An exposed stretch of β-strand poses a double chemical problem for a binder: backbone groups taken out of water need new hydrogen-bond partners, and the side chains beside them need a complementary surface. On the cell division protein ZapA from Thiofilum, the site considered here comprises two strands, adjoining loops and a small part of a helix, and the binder is a nanobody. All structures and effects on binding described here are computed from a model's assessment of the interface, and none is measured.

The target sequence is: MDNSINPVKVRILDKEFIIACPDGQQVALIDAAKRVDGEMRRLRDGGKIMGIDRIAIVVALNLAHELRNLQQSTVLSTDEHALHEQLQHLQDKLDWLLSQYNKNLPNTSS

The starting nanobody is: EVQLVESGGGLVQAGDSLRLSCTASGRSLSNEIVAWFRQAPGKEREFVSVINVRGGFPDYADSVRGRFSISADSAKNTVYLQMNSLKPEDTAVYYCAVLNTAFPFAVVSPSGNYHWGQGTQVTVSS

The predicted pose of the binder on its target:
Amino acid sequence: MDNSINPVKVRILDKEFIIACPDGQQVALIDAAKRVDGEMRRLRDGGKIMGIDRIAIVVALNLAHELRNLQQSTVLSTDEHALHEQLQHLQDKLDWLLSQYNKNLPNTSS
Amino acid sequence: EVQLVESGGGLVQAGDSLRLSCTASGRSLSNEIVAWFRQAPGKEREFVSVINVRGGFPDYADSVRGRFSISADSAKNTVYLQMNSLKPEDTAVYYCAVLNTAFPFAVVSPSGNYHWGQGTQVTVSS
């Protein structure tokens, strides 16, 4: 039996979103929303006019890249096999997401 | 597998009240997020209200805040939408939906992953 999942309001690019959030995860959600908001603002303000969907995809790729690099840097004192498996899993998810995005190009934004 | 049945819709006059019910069978709604959405003719489905059945935390679209009230009775496996001060703009098919959660976070929006009810018509004449 899973415990409570609560609606929590966050703001990204000056728009409000209601997020289903497991109990005890509100701080993590708010911090993630602030990070995503900051990254999206940097790309929007970086001089190119891009649709929100493209900005979100680039932010996701950059965060996935950062995660991969952090895992490679900080794992030297623990089970490297377990962390390599996690990295491969993330890479597979990223490859899958990119393939789904390409299938849904280009005249649609959501 | 959960089945959702909405009831309580109908034809009313502007200023009237209605109470919609959404009753689930096949699975307990306890600890589930249940939302109401509505779709007017020729328009996209829009968010109305959301609640966690046991934990509460009701929230509302700005267009209905202060007029609509969402509540739950976990013993009856039922969520209610009390609609007061109805306006012709509230005319729509109202759907209840149970959010399916695949990751730690999901967005409560019309495009979210839900199990949907069949809908109930609300018509508000001027």

Numbering runs sequentially along each chain and follows no antibody scheme. Initially, Ala106 and Val108 in the nanobody's CDR3 form backbone hydrogen bonds with target Ala20 and Ile18, while CDR1 and CDR2 meet the target between Asn3 and Lys9. Each round mutates the current lead, the best design so far.

The first round puts serine in place of Asn31 in CDR1, and valine in place of both Phe103 and Ala106 in CDR3. Asn31 touches target Asn3 and Ser4, Phe103 has no steady partner, and Ala106 bonds to target Ala20. The modelled interaction is essentially unchanged, so the starting design stays. Ser31 loses target Asn3 but gains a backbone hydrogen bond with target Ile5, while the valines behave like their predecessors.

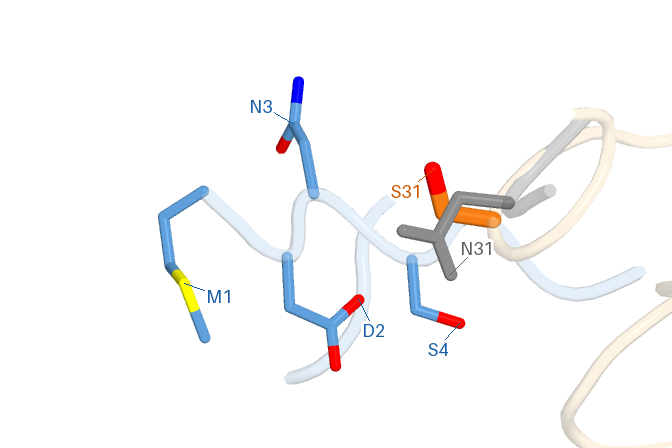
Serine (orange) in place of Asn31 (gray), with target Met1 to Ser4 in blue. Here and below, any dashes link polar atoms that lie close in one sampled model; the text counts only contacts that most of the models share.

Next comes threonine in place of Asn52, a CDR2 residue hydrogen-bonded to the backbone of target Ile5. The modelled interaction gets far weaker, and the nanobody cannot be placed reliably. Threonine branches at its β-carbon and may crowd the nearby target strand.

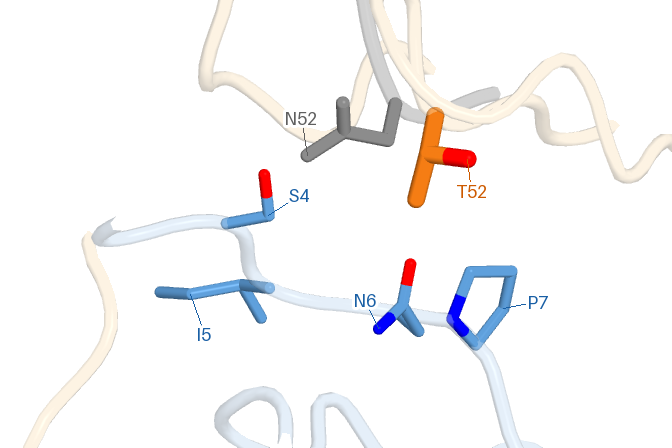
Threonine in place of Asn52, beside target Ser4 to Pro7.

Round three tries isoleucine in place of Val108, which meets target Ile18 through both backbone and side chain. This strengthens the modelled interaction, and the variant becomes the current lead. The contacts are the same and do not explain the gain, although the extra carbon may improve hydrophobic packing.

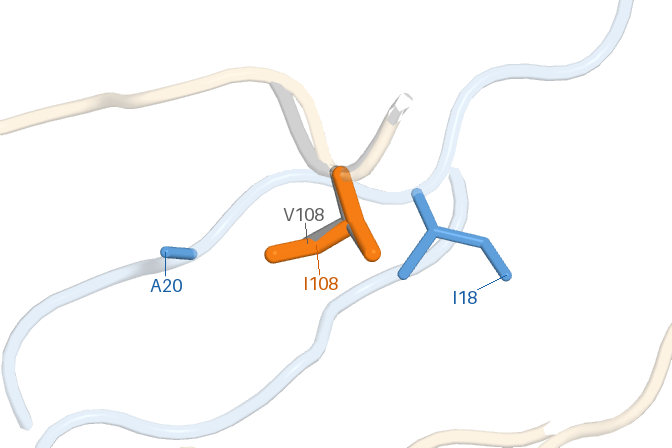
Isoleucine in place of Val108, with target Ile18 and Ala20.

In CDR2, Val50 rests against target Pro7 and Ile18. With phenylalanine in place of Val50, the modelled interaction gets weaker. The ring keeps both partners and binder Ile108 gains contacts, but binder Phe47, Arg54 and Phe57 lose target Ile18, Asp2 and Asn6, respectively. The added bulk appears to shift the surrounding interface.

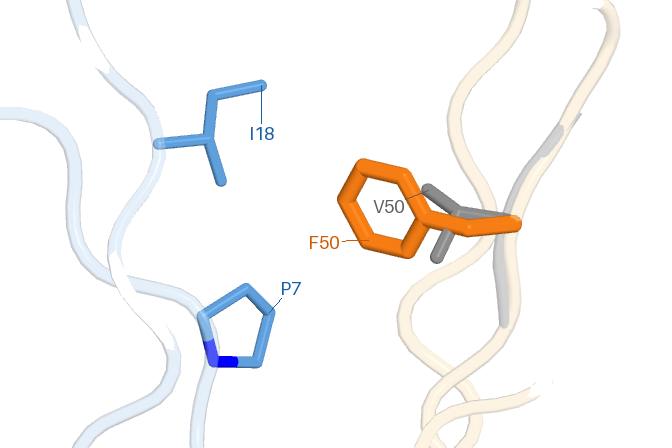
Phenylalanine in place of Val50, with target Pro7 and Ile18.

Round five combines isoleucine in place of Asn52, valine in place of Ala106 and tryptophan in place of Val107. In the current lead, Asn52 hydrogen-bonds to target Ser4 and Ile5, Ala106 bonds to target Ala20, and Val107 touches target Ile19. A much weaker modelled interaction follows, with no dependable binding geometry. Another β-branched residue at position 52 is a plausible cause, but the effects cannot be separated.

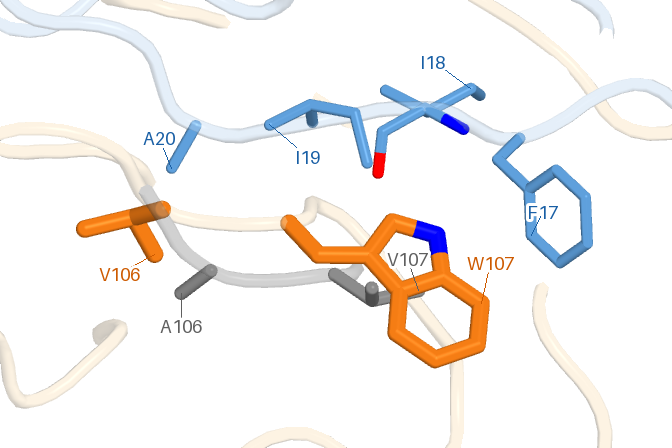
Tryptophan in place of Val107 and valine in place of Ala106, along target Phe17 to Ala20.

Within CDR3, round six puts valine in place of Pro104, alanine in place of Val107 and glycine in place of Ile108. The proline grazes target Ala20 to Pro22, and the others cover target Ile19 and Ile18. The modelled interaction weakens sharply, leaving no convincing complex. Lost hydrophobic surface and a more flexible loop could both contribute.

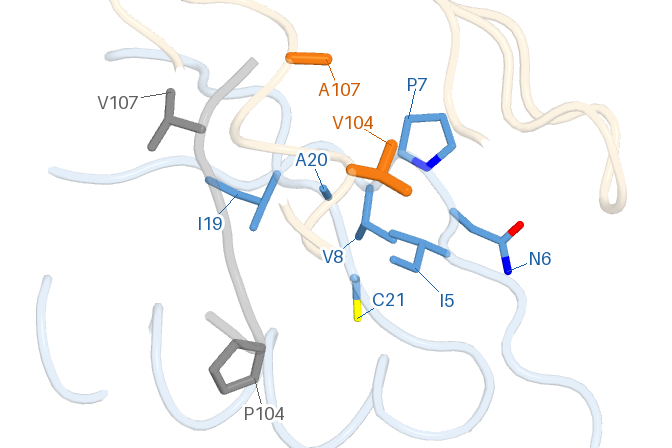
Valine in place of Pro104 and alanine in place of Val107, near target Ile5 to Val8 and Ile19 to Cys21.

Phenylalanine in place of Ile108 then alters the residue paired with target Ile18. The modelled interaction becomes far weaker, and the nanobody's position is uncertain. Since isoleucine outperforms valine, the space here seems to admit a slightly larger aliphatic group but not a rigid ring.

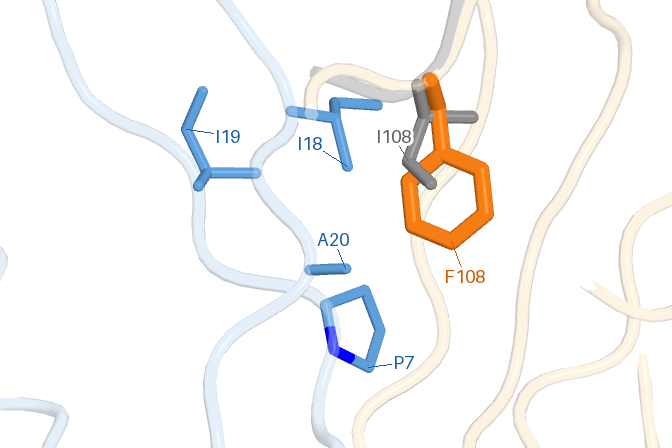
Phenylalanine in place of Ile108, with target Pro7 and Ile18 to Ala20.

Round eight introduces tryptophan in place of Val50, against target Pro7 and Ile18. The loss in modelled strength is large, and no reliable arrangement emerges. The decline from valine through phenylalanine to tryptophan suggests a size limit.

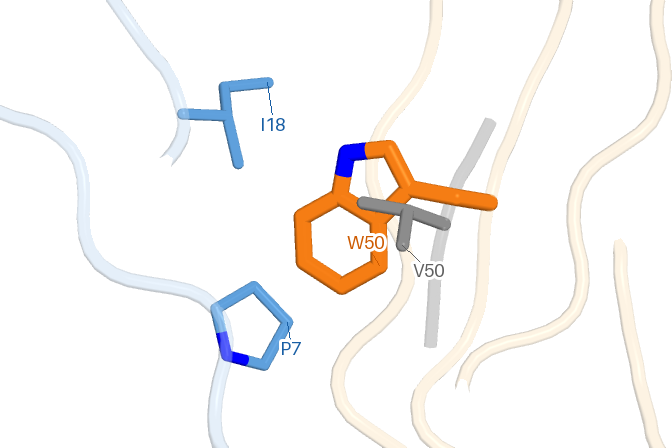
Tryptophan in place of Val50, with target Pro7 and Ile18.

The next mutation is methionine in place of Val107, the neighbour of target Ile19. The modelled interaction holds about level, and the current lead is kept. Methionine reaches target Phe17 as well as Ile19, while binder Arg54 loses its salt bridge to target Asp2, so the changes may offset each other.

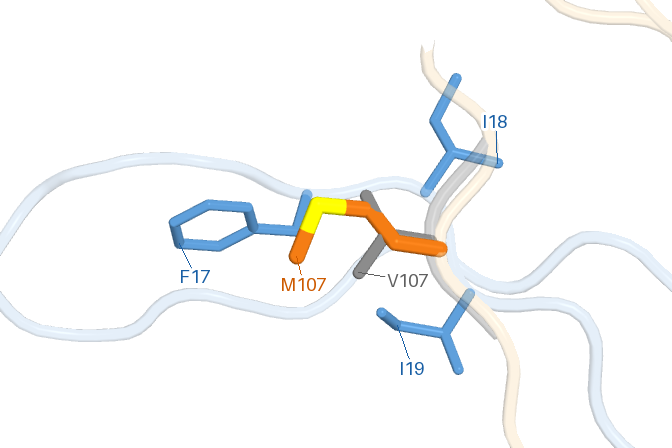
Methionine in place of Val107, along target Phe17 to Ile19.

Round ten puts phenylalanine in place of Asn31, tryptophan in place of Asp59 and aspartate in place of Phe105. Asn31 touches target Ser4, and Asp59 in CDR2 forms a salt bridge with target Lys9 while touching target Ile18. Phe105 in CDR3 lies among target Ile19, Cys21, Pro22, Gln25 and Leu29. Together the mutations greatly weaken the modelled interaction, and no trustworthy contacts can be assigned. Removing the salt bridge and placing a charge on a largely nonpolar patch are both plausible costs.

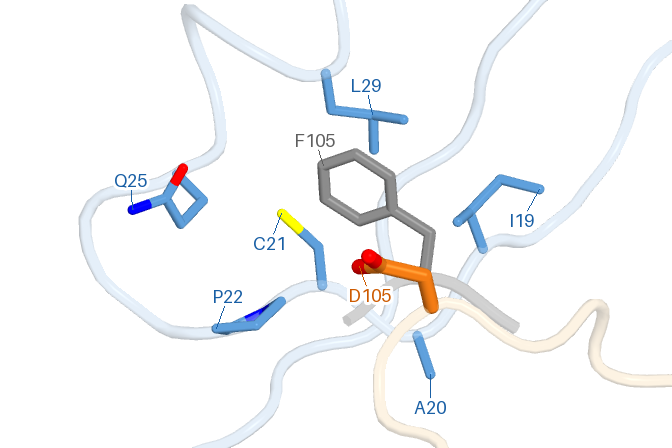
Aspartate in place of Phe105, among target Ile19, Cys21, Pro22, Gln25 and Leu29.

Histidine in place of Phe105 changes only the occupant of that patch. The modelled interaction gets weaker. Histidine retains target Ile19, Cys21 and Leu29 but loses Pro22 and Gln25, so its smaller, more polar ring probably covers the surface less well.

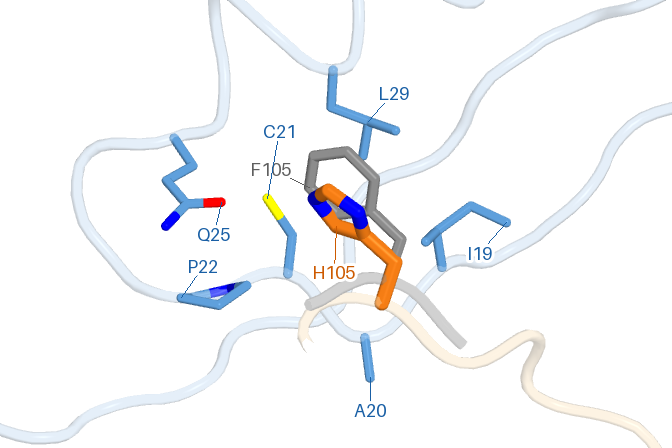
Histidine in place of Phe105, among target Ile19, Cys21, Pro22, Gln25 and Leu29.

At the same patch, round twelve tries isoleucine in place of Phe105. Here the modelled interaction is far weaker, without a well-defined complex. Hydrophobicity alone seems insufficient, and the milder loss with histidine suggests that a flat ring matters.

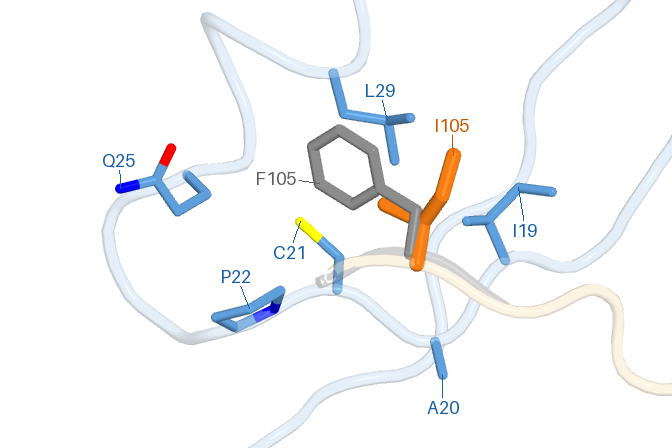
Isoleucine in place of Phe105, among target Ile19, Cys21, Pro22, Gln25 and Leu29.

Arginine in place of Val50 brings a charged side chain to the contact with target Pro7 and Ile18. The modelled interaction weakens greatly, and the binding geometry is unresolved. Arginine is probably too long for this space, and neither nonpolar partner can compensate its charge.

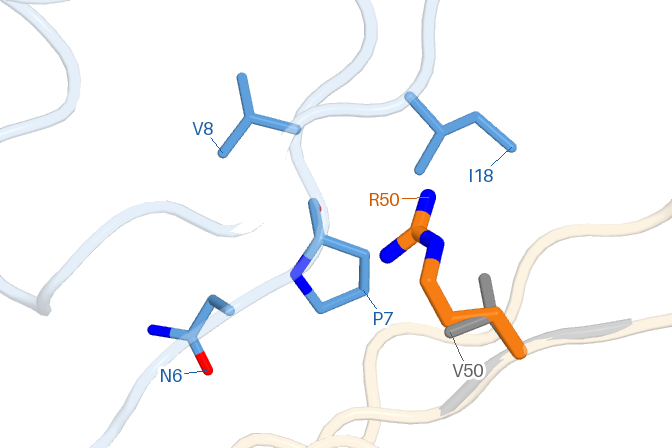
Arginine in place of Val50, near target Asn6 to Val8 and Ile18.

Round fourteen combines threonine in place of Asn31, proline in place of Thr101 and leucine in place of Val107. Asn31 touches target Ser4 and Val107 touches target Ile19, whereas Thr101 in CDR3 has no steady contact in the current lead. The modelled interaction gets stronger, and all three mutations are carried forward. Thr31 adds a backbone hydrogen bond with target Ile5, Pro101 rests against that same residue, and Leu107 extends to target Phe17, although binder Arg54 no longer lies against target Asp2. Any of the additions may contribute, but none is isolated.

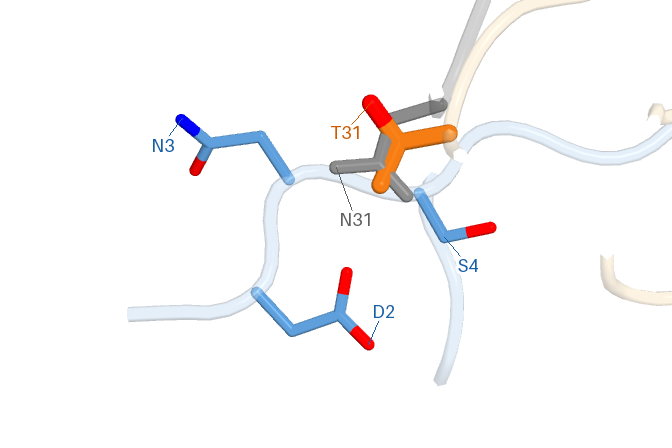
Threonine in place of Asn31, beside target Asp2 to Ser4.

The following round puts serine in place of Gly55, a CDR2 residue with no persistent target contact. A far weaker modelled interaction results. Serine only brushes target Asn6. Despite new contacts from binder Asn52 and Ile108, binder Phe57 loses target Asn6 and Pro7, and binder Ile33 loses target Ala20. Glycine may allow a loop conformation that positions these other residues.

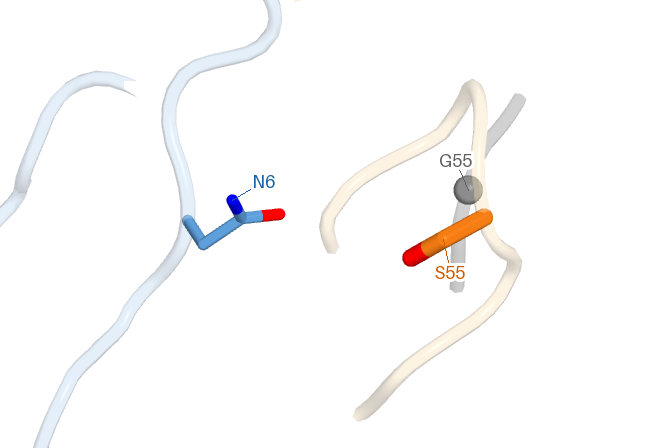
Serine in place of Gly55, near target Asn6.

Leu107 lies against target Phe17 and Ile19. Isoleucine in place of Leu107 leaves the modelled interaction much as it was, so leucine stays. Both contacts persist, suggesting that this position tolerates different nonpolar shapes.

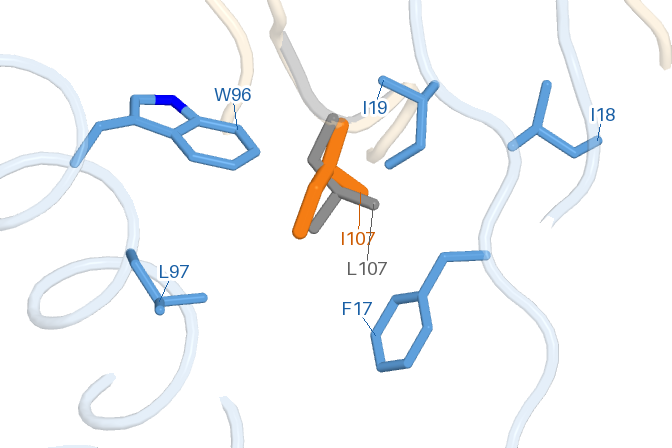
Isoleucine in place of Leu107, with target Phe17 to Ile19, Trp96 and Leu97.

Round seventeen introduces valine in place of Phe57, whose ring reaches from CDR2 onto target Asn6 and Pro7. The modelled interaction weakens. Valine only skims target Pro7 and is probably too short, a loss apparently not repaid by new contacts from binder Asn52 and Ile108.

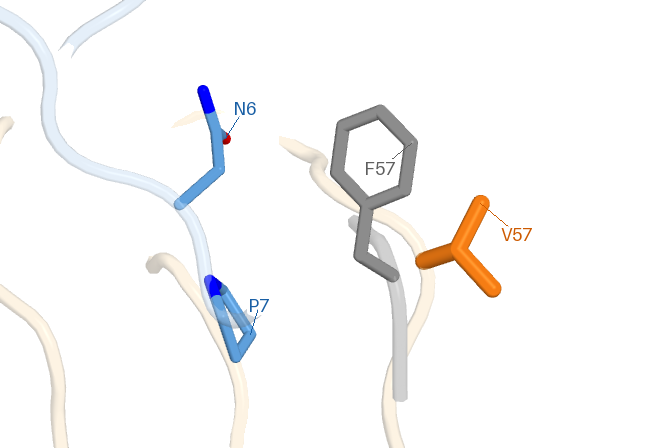
Valine in place of Phe57, with target Asn6 and Pro7.

Glycine in place of Asn52 removes a side chain that bonds to the backbone of target Ile5 and touches target Asn6. The modelled interaction gets stronger, making this variant the current lead. Gly52 makes only glancing contact with target Ile5 to Pro7, but the backbone of binder Gly55 now hydrogen-bonds to target Asn6. Extra room or flexibility may let the loop settle against the strand, which would also fit the poor results of the threonine and isoleucine variants.

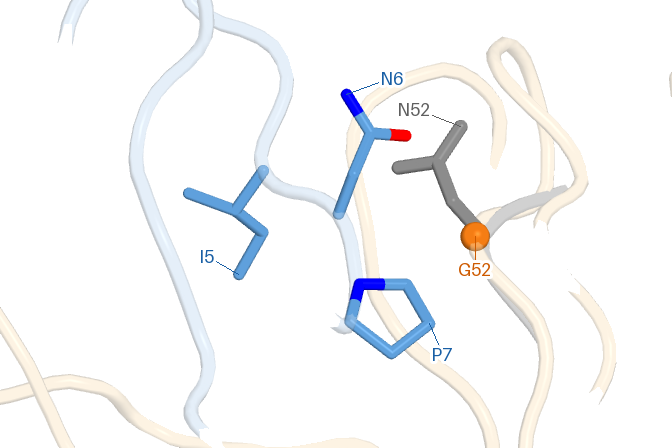
Glycine in place of Asn52, beside target Ile5 to Pro7.

Round nineteen tries serine in place of Thr31, which touches target Asn3 and Ser4 and shares a backbone hydrogen bond with target Ile5. The modelled strength changes little, and threonine is retained. Serine loses only target Asn3, so that contact appears to be minor.

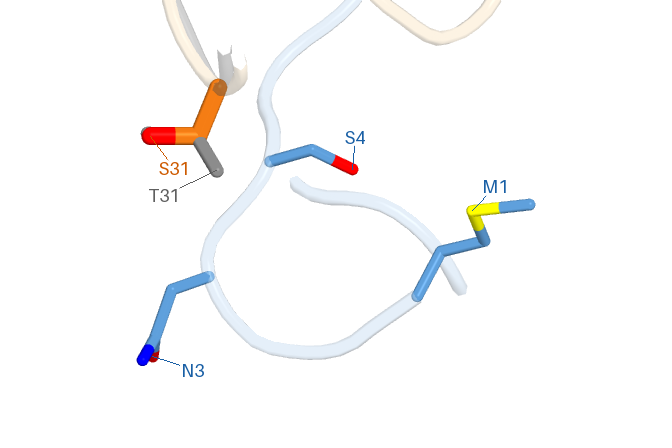
Serine in place of Thr31, with target Met1, Asn3 and Ser4.

The best design overall comes from round eighteen and carries Thr31, Gly52, Pro101, Leu107 and Ile108. Its modelled interaction is far stronger than that of the starting nanobody, although the interface is predicted with only moderate confidence.

Its sequence is: EVQLVESGGGLVQAGDSLRLSCTASGRSLSTEIVAWFRQAPGKEREFVSVIGVRGGFPDYADSVRGRFSISADSAKNTVYLQMNSLKPEDTAVYYCAVLNPAFPFALISPSGNYHWGQGTQVTVSS

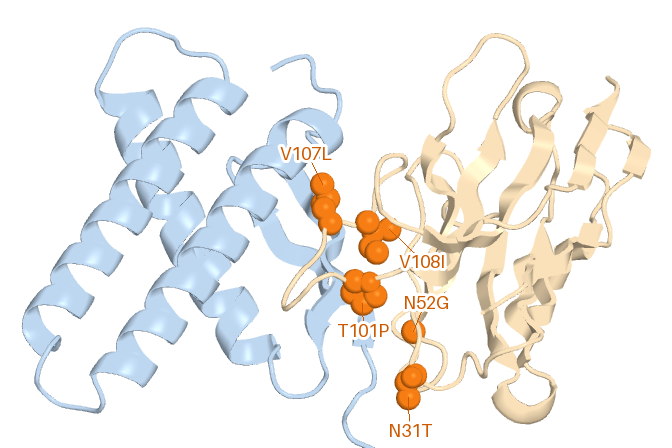
The whole final complex, with the target pale blue, the nanobody pale orange and side chains that differ from the start as orange spheres.

The predictions favor a binder whose CDR3 backbone, at positions 106 and 108, pairs with target Ala20 and Ile18, surrounded by nonpolar side chains of well-matched size. Phenylalanine is preferred at 105 for the patch around target Ile19 and Leu29, and at 57 over target Asn6 and Pro7. Isoleucine at 108 and a compact valine at 50 suit target Ile18, while 107 accepts several medium-sized nonpolar residues. Glycine is favored at both 52 and 55, and threonine or serine serves at 31. Pro101 against target Ile5 and Asp59 opposite target Lys9 belong to the favored interface, though neither is tested alone. The predictions argue against bulk or positive charge at 50, β-branching at 52, even a small side chain at 55, a short one at 57, a polar or non-aromatic residue at 105, and an aromatic ring at 108.